# Redesigning a nanobody against a nucleotidyltransferase

The target was a nucleotidyltransferase with this sequence: MNWVVTGSLGFALQGVPVEPHDIDIQTDKEGAYEIERLFSEFVIKKVTFSSTEKIRSHFGALMIDGIKVEIMGDIQKKVNDEWEPPVDINRYKRFVQIEGMKIPVLDLEL

The starting nanobody, numbered sequentially rather than by an antibody scheme, was: DVQLQESGGGLVQAGGSLRLSCAASGSLLDFLMIGWWRQAPGKEREFVARIALGIFRTLADSVKGRFTISIDSAENTLALQMNRLKPEDTAVYYCFAGGRNDYWGQGTQVTVSS

The two are predicted to dock like this:
């Protein structure tokens, strides 16, 4: 499964001095729906295609142990009035090792 | 397609310990959820422990404080350390990996004698 932790937790895992509150997950479209299926008992917002003027994704949310987890499948940005291809998370994925686990995170330079 | 192979089951006296291992033919870190379920004779398969999204470790109430779930990414194995075993822990233990597709191991028998 191709996914990464991003947002404040992704920053904190990479050494940024920020207090993480929510978990942000970037994945592909299929990954977003697979997370919804596997974690169906925690869903607070079903995965659906959502678009603002500048960002669109297959978006959903979970609540696990009082922590909100937001899921973005195939996130795209609009640049110069054109939608770019989905962000290639494999290109910008790195791993942070914590307590014997490797956690995939989105590189800070994005 | 991923194959899961459990090992480490056996017979142990109450109060004893066992360590189960699950080897995978593909990377366990590629799954959304990996964990252990068990099934006693005449009962439905029940949840024991899981690691979800690489972050959330959850254990069933009946095993909290006695069991520990861990992953060895270098060996690509999922482990279940079972301490202070009780006869009620007697079951076939199954490794699970869930994501795009879901995979189950064939199971390993754990028998706890009183």
């Amino acid at each position: 499964m191709n996914w990464v932790v991003t947002g404040s937790l992704g920053f904190a895992l990479q050494g940024v001095p920020v207090e993480p509150h929510d978990i942000d997950i970037q994945t592909d479209k299929e990954g977003a729906y697979e997370i919804e299926r596997l974690f169906s008992e925690f869903v607070i917002k079903k995965v659906t295609f959502s678009s603002t003027e500048k960002i669109r994704s297959h978006f959903g949310a979970l609540m696990i142990d009082g922590i909100k987890v937001e899921i973005m499948g195939d996130i795209q940005k609009k640049v110069n009035d054109e939608w770019e291809p989905p962000v290639d998370i494999n290109r910008y994925k790195r791993f942070v090792q914590i307590e014997g686990m490797k956690i995939p995170v989105l590189d800070l330079e994005l | 397609d991923v194959q899961l192979q459990e090992s480490g089951g056996g017979l142990v006296q109450a109060g004893g310990s066992l360590r189960l291992s699950c080897a995978a033919s593909g990377s366990l870190l590629d799954f959304l959820m990996i964990g252990w379920w068990r099934q006693a004779p005449g009962k439905e398969r029940e949840f024991v422990a899981r690691i979800a999204l690489g972050i959330f470790r959850t254990l069933a109430d009946s095993v909290k404080g006695r069991f520990t779930i861990s992953i060895d990414s270098a060996e690509n194995t999922l482990a279940l350390q079972m301490n202070r075993l009780k006869p009620e822990d007697t079951a076939v233990y199954y490794c699970f990996a869930g994501g795009r597709n879901d995979y189950w191991g064939q199971g390993t028998q754990v028998t706890v004698s009183s």

All structures and binding effects here were computed rather than measured, and they could be mistaken.

1. L29D, in the nanobody's CDR1, gave a predicted gain in binding and became the best design so far. Leucine had rested against the target's K102, and aspartate kept that contact while adding a hydrogen bond to the K102 backbone. Framework residue S73 also gained a backbone hydrogen bond with the target's G100. The benefit probably came from this extra polar anchoring, which a leucine side chain cannot supply.

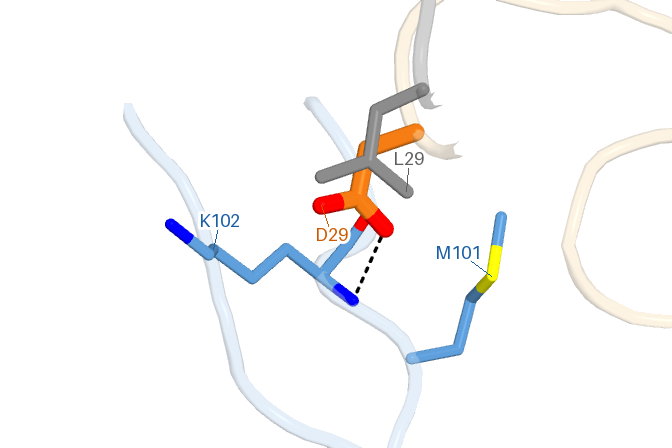
L29D beside the target's M101 and K102, with the old side chain in gray, the new one in orange and target residues in blue. In every panel, a dashed line is a polar contact in that particular model; the discussion ignores those that don't recur across predictions.

2. M33V in CDR1 and L53W in CDR2 together produced a large predicted loss. Both positions still touched the target's F39, and tryptophan reached further, to W3, I25, I35, L62 and V69. Nearby, however, the binder's I55 lost the target's I23, and F56 lost V69. The bulky ring may have displaced its neighbors, though its effect could not be separated from that of shortening M33.

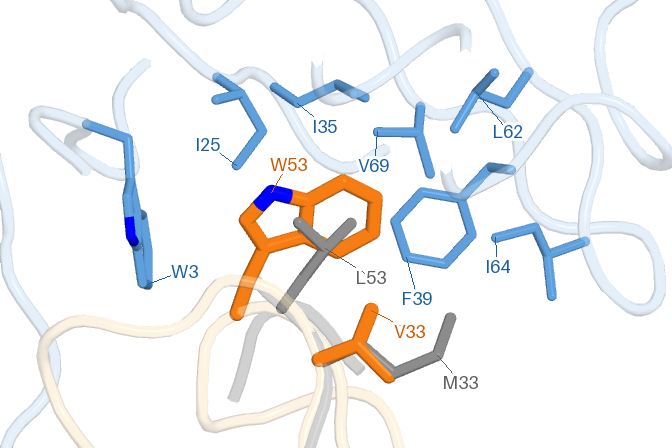
L53W and M33V with target residues including W3, I25, I35 and F39.

3. The mutant combining F56W in CDR2 with G99R in CDR3 was strongly disfavored by the calculation. F56 had sat among the target's hydrophobic I23, I64, I67 and V69, while the backbone of G99 had hydrogen-bonded to the target's R37. Both substitutions added bulk, but the mutant could not be placed reliably on the target, so crowding remained only a guess.

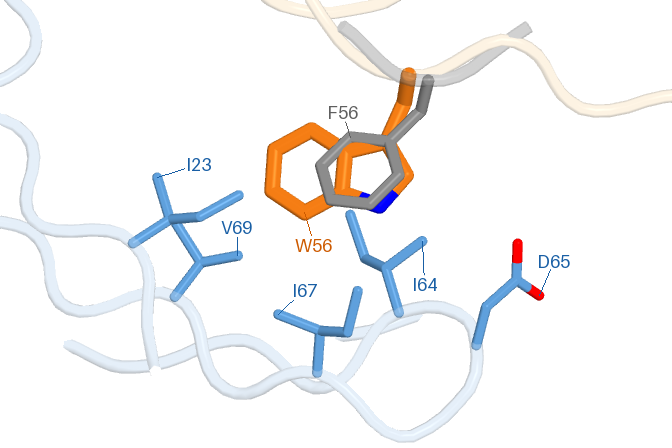
F56W with the target's I23, I64, D65, I67 and V69.

4. With R50W and F56D, both in CDR2, predicted binding was greatly reduced. R50 had leaned on the target's F42, and F56 on the patch around I23 and I64. No dependable model of the new complex emerged. Burying a charged aspartate in that oily patch would be expected to be costly, although the tryptophan may also have contributed.

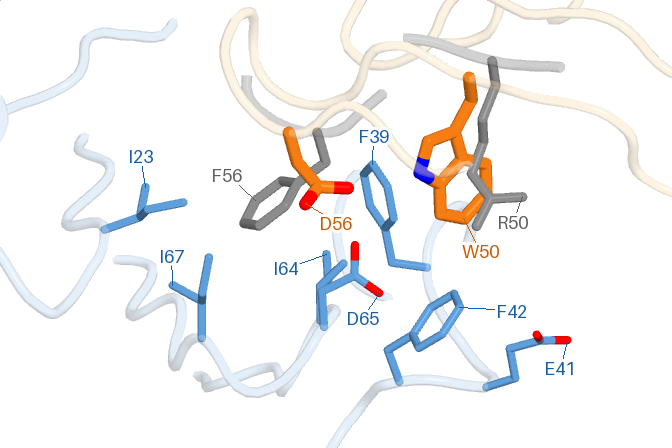
F56D and R50W with target residues including I23, E41, F42 and I64.

5. L53E, in CDR2, brought a large predicted loss. Leucine had touched the target's F39, whereas the glutamate mutant had no convincing bound arrangement. The likely reason was that a carboxylate gives up favorable interactions with water on entering a hydrophobic site and gets little in return.

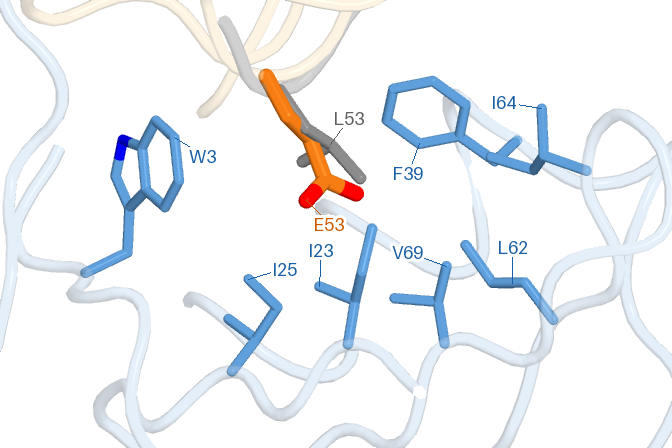
L53E, laid onto the earlier design's pose, with target residues including W3, I25 and F39.

6. The calculation disfavored the CDR1 pair D29L and D30S. Restoring leucine kept the contact with the target's K102 but removed the hydrogen bond to its backbone, and the binder's R57 lost its bond to the backbone of the target's E99. S30 made a backbone hydrogen bond with the target's M1, which D30 had only grazed, but this apparently did not compensate. The result agreed with the first mutant in pointing to the value of a hydrogen bond from position 29.

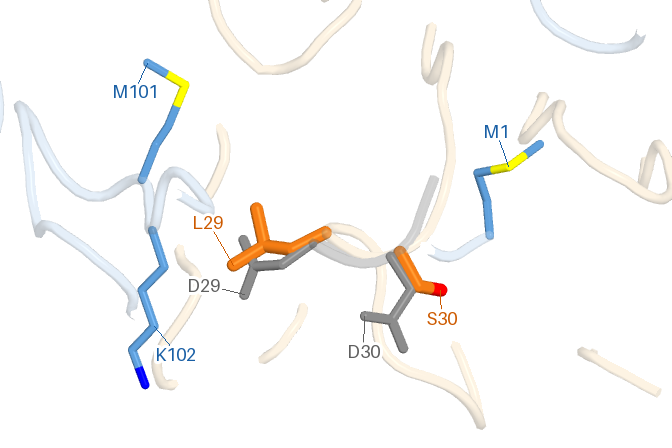
D29L and D30S beside the target's M1, M101 and K102.

7. L53V, in CDR2, reduced predicted binding. Valine retained leucine's contact with the target's F39 and also touched W3 and I25, while the binder's R50 gained a salt bridge to the target's E41. These contacts did not explain the loss. Perhaps the shorter side chain, branched close to the backbone, filled the space less well.

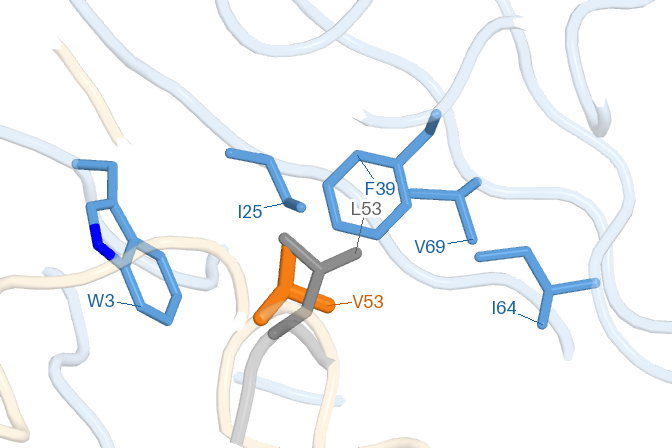
L53V among the target's W3, I25, F39, I64 and V69.

8. D30Y in CDR1 with F56M in CDR2 left predicted binding about the same, and the pair was not kept. Tyrosine, like aspartate, only brushed the target near M1. Methionine preserved phenylalanine's contacts with the target's I23, I64 and I67, though not V69. A flexible hydrophobic side chain therefore seemed an acceptable stand-in at 56, unless other changes masked a cost, such as a new hydrogen bond from the binder's T58 to the target's D65.

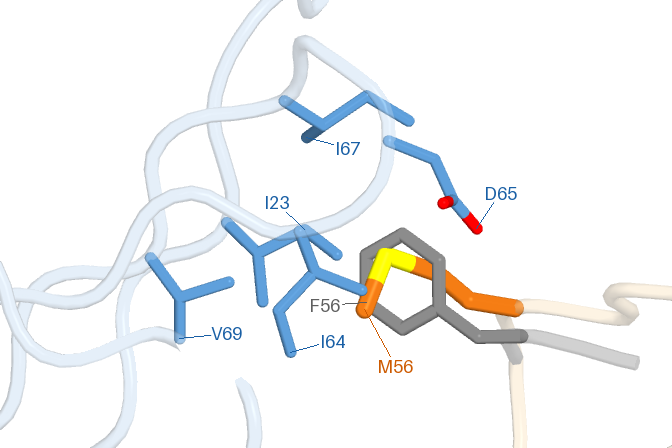
F56M with the target's I23, I64, D65, I67 and V69.

9. In CDR3, G98R plus D102E led to a predicted loss. Glycine had scarcely reached the target's L38, but arginine lay against it, hydrogen-bonded to its backbone and formed a salt bridge with E41. Meanwhile, E102 gave up D102's salt bridge to the target's R37 and found no stable partner. The binder's L32 and A52 also lost contacts along the target's helix from E34 to F39. These losses may have outweighed what the arginine added.

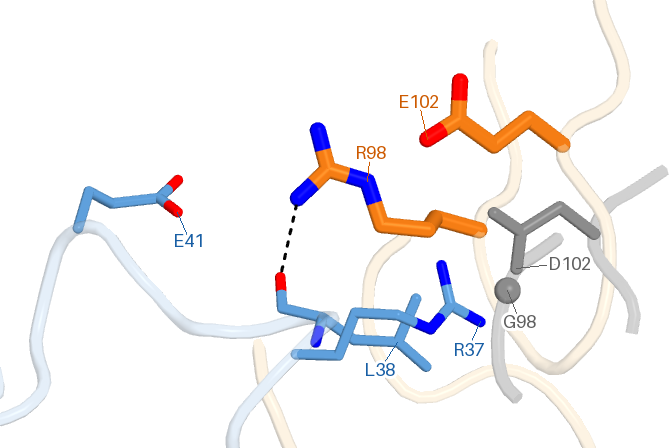
G98R and D102E near the target's R37, L38 and E41.

10. L32D, in CDR1, was heavily disfavored by the calculation. Leucine had nestled among the target's M1, W3, E34, I35, L38 and F39. Aspartate held on to M1 and L38 and hydrogen-bonded to the M1 backbone, but it put a negative charge near E34, and the nanobody shifted on the target. Lost hydrophobic packing and charge repulsion probably both played a part.

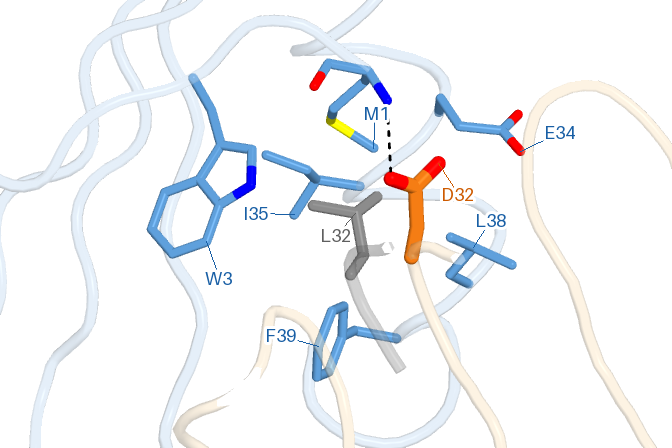
L32D with the target's M1, W3, E34, I35, L38 and F39.

11. Predicted binding fell sharply with I55T in CDR2. Isoleucine had pressed against the target's I23, whereas threonine only skimmed I23 and I103. The binder's R57 also lost its hydrogen bond to the backbone of the target's E99. Threonine is branched like isoleucine but smaller and more polar, which suggested that this position needed hydrophobic bulk.

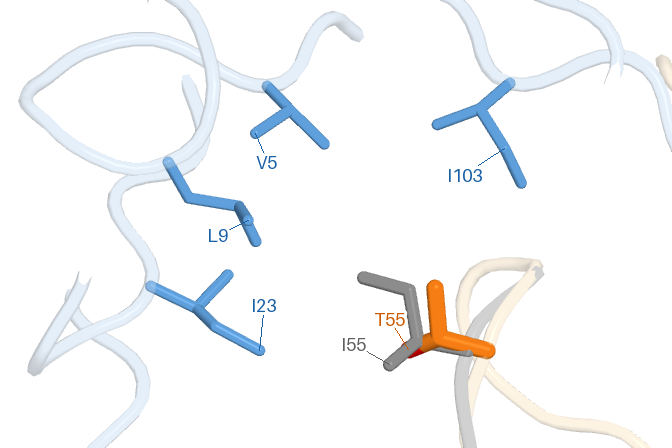
I55T near the target's V5, L9, I23 and I103.

12. D30N, in CDR1, made no appreciable difference to predicted binding and was not carried forward. Aspartate had made glancing contact with the target's M1, and asparagine did the same with M1 and W3. With so little interaction, the charge at this position appeared to matter little.

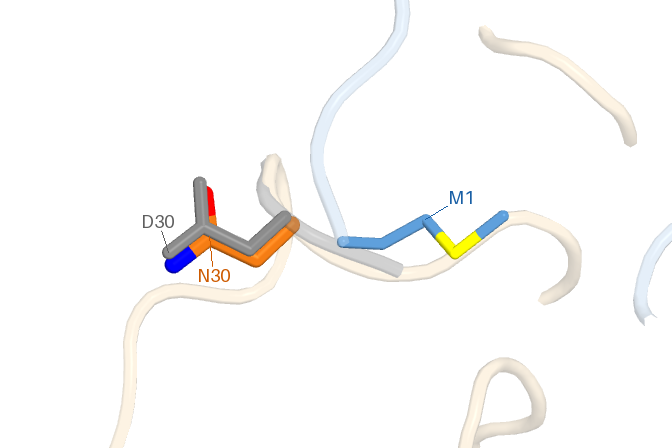
D30N beside the target's M1.

13. F56W on its own, in CDR2, caused a large predicted loss. Tryptophan touched the same target residues as phenylalanine, namely I23, I64, I67 and V69, so the contacts offered no explanation. Since methionine had seemed tolerable, the larger rigid ring may simply have fitted poorly. This substitution could have been enough to account for the third mutant's loss, leaving the effect of G99R unknown.

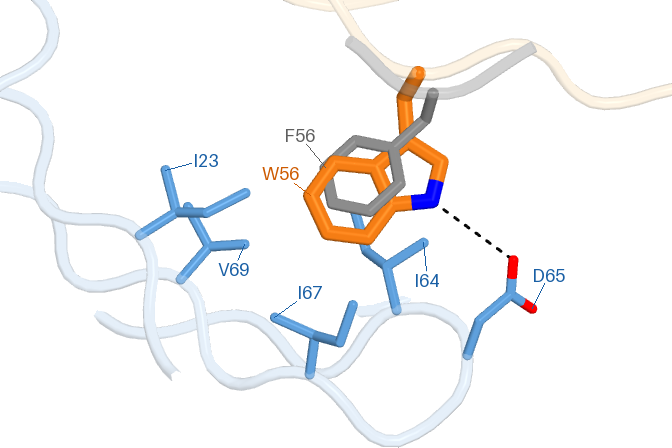
F56W among the target's I23, I64, D65, I67 and V69.

14. R100S, in CDR3, was roughly neutral in the calculation, so arginine stayed. It had lain against the target's E34, while serine came only fleetingly close to M1, E34 and R37. Giving up that contact at little cost suggested that it contributed little in this design.

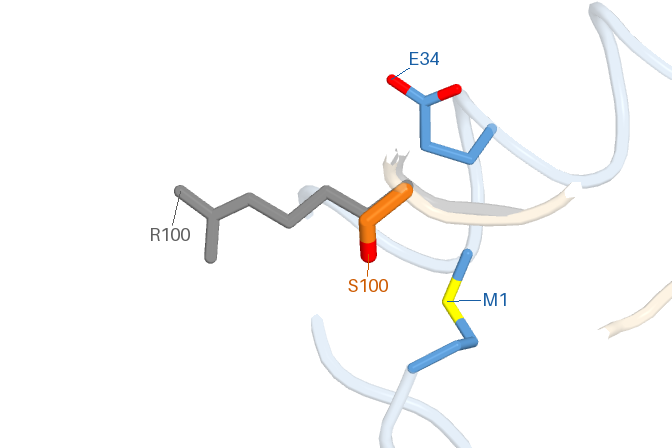
R100S near the target's M1 and E34.

15. After D29H in CDR1, predicted binding was essentially unchanged, and the best design so far kept its aspartate. Histidine preserved both the contact with the target's K102 and the hydrogen bond to its backbone, and it also touched M101. Because aspartate and histidine fared alike and leucine fared worse, hydrogen bonding seemed more important here than negative charge.

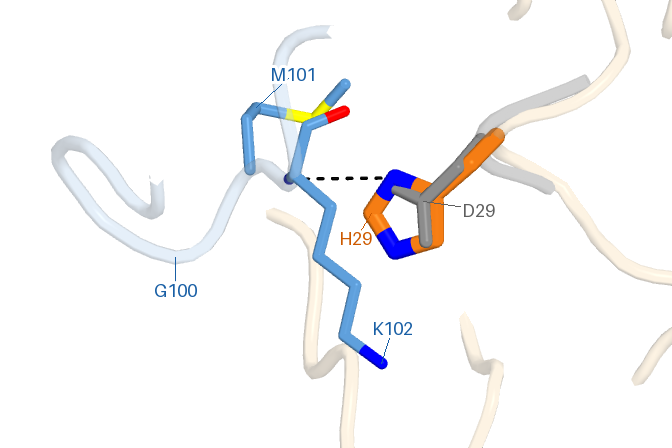
D29H beside the target's G100, M101 and K102.

16. A52L, in CDR2, improved predicted binding and joined L29D in the best design so far. Alanine had reached only the target's F39, whereas leucine extended to F42 and I64 as well, spanning helix and strand. The binder's R50 traded its contact with F42 for a salt bridge to the target's E41. That bridge had also appeared in disfavored mutants, so better filling of a hydrophobic gap was the likelier source of the gain.

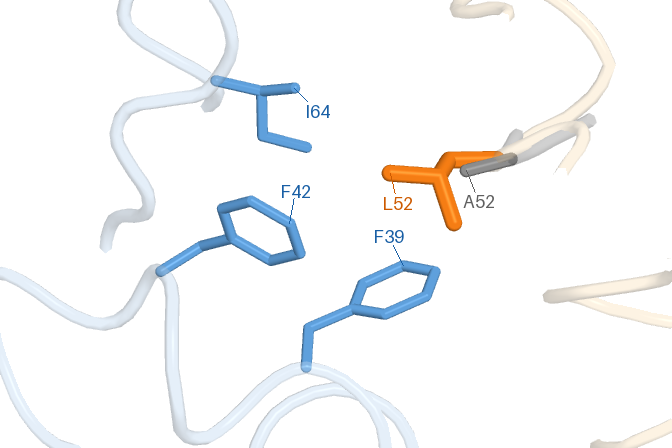
A52L with the target's F39, F42 and I64.

17. The CDR1 substitution F31V greatly reduced predicted binding. Both side chains made only marginal contact with the target's W3, so direct interactions did not account for the result. Next door, the binder's D29 no longer rested against the target's K102, and D30 lost a backbone hydrogen bond with the target's M1. Phenylalanine may have supported the loop shape that presented those residues.

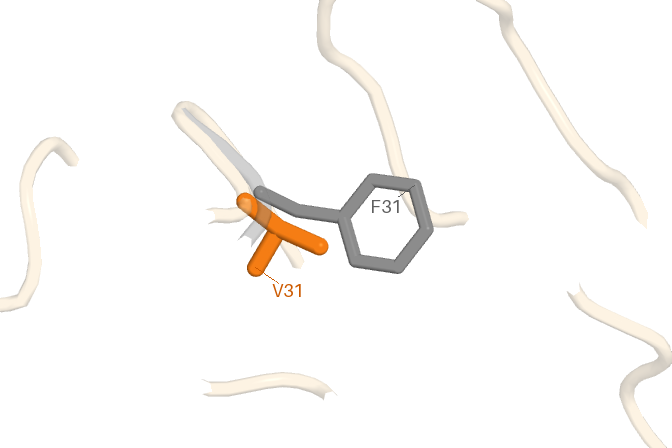
F31V, with no target residue close enough to be drawn.

18. L53F and T58Q, both in CDR2, were favored by the calculation and were kept. In the best design so far, L53 had touched the target's W3 and F39, and phenylalanine added I25, I35, L62 and I64. T58 had hardly reached the target's D65, whereas glutamine hydrogen-bonded to it and lay against F42. The binder's R50 also regained F42, and its I34 met the target's M101. Phenylalanine may have filled the pocket without the disruption seen in the tryptophan mutant, but neither substitution was tested alone, so the gain belonged to the pair.

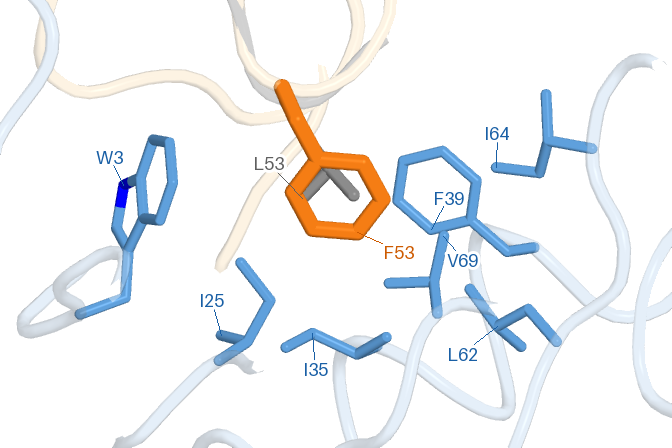
L53F among target residues including W3, I25, I35, F39, L62 and I64.

The best design overall carried L29D, A52L, L53F and T58Q. It showed a large predicted gain over the starting nanobody, and its interface was modelled with confidence.

Its sequence was: DVQLQESGGGLVQAGGSLRLSCAASGSLDDFLMIGWWRQAPGKEREFVARILFGIFRQLADSVKGRFTISIDSAENTLALQMNRLKPEDTAVYYCFAGGRNDYWGQGTQVTVSS

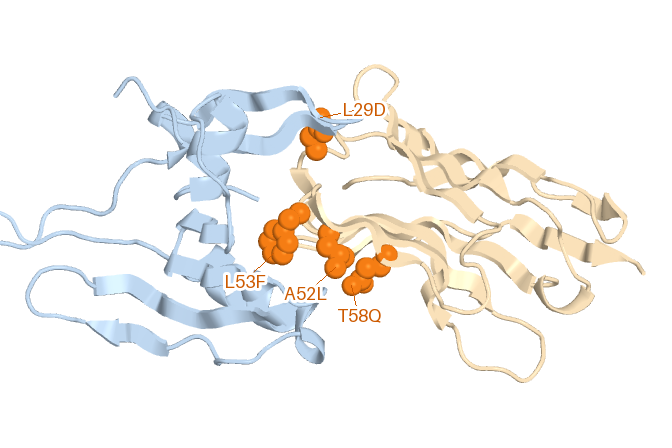
The whole final complex, with the target in pale blue, the binder in pale orange and the side chains that differ from the start as orange spheres.

Taken together, the predictions favored a hydrophobic CDR2 closely fitted to the target's helix and strands. That meant leucine at 52 against the target's F39, F42 and I64, phenylalanine at 53 (tested alongside Q58) in the pocket around W3, I25 and F39, and isoleucine at 55 against I23. Position 56 suited phenylalanine, or possibly methionine, against the target's I23, I64 and I67. In CDR1, L32 extended this hydrophobic surface, and F31 appeared to matter indirectly.

Around that core, the predictions favored polar anchors: aspartate or histidine at 29 to bond with the backbone of the target's K102 and, on the weaker evidence of paired substitutions, Q58 facing the target's D65 and D102 facing its R37. Binder positions 30 and 100 tolerated the changes tried. The substitutions to avoid were acidic residues in the hydrophobic core, smaller side chains at 31, 53 or 55, and tryptophan at 56 and perhaps 53.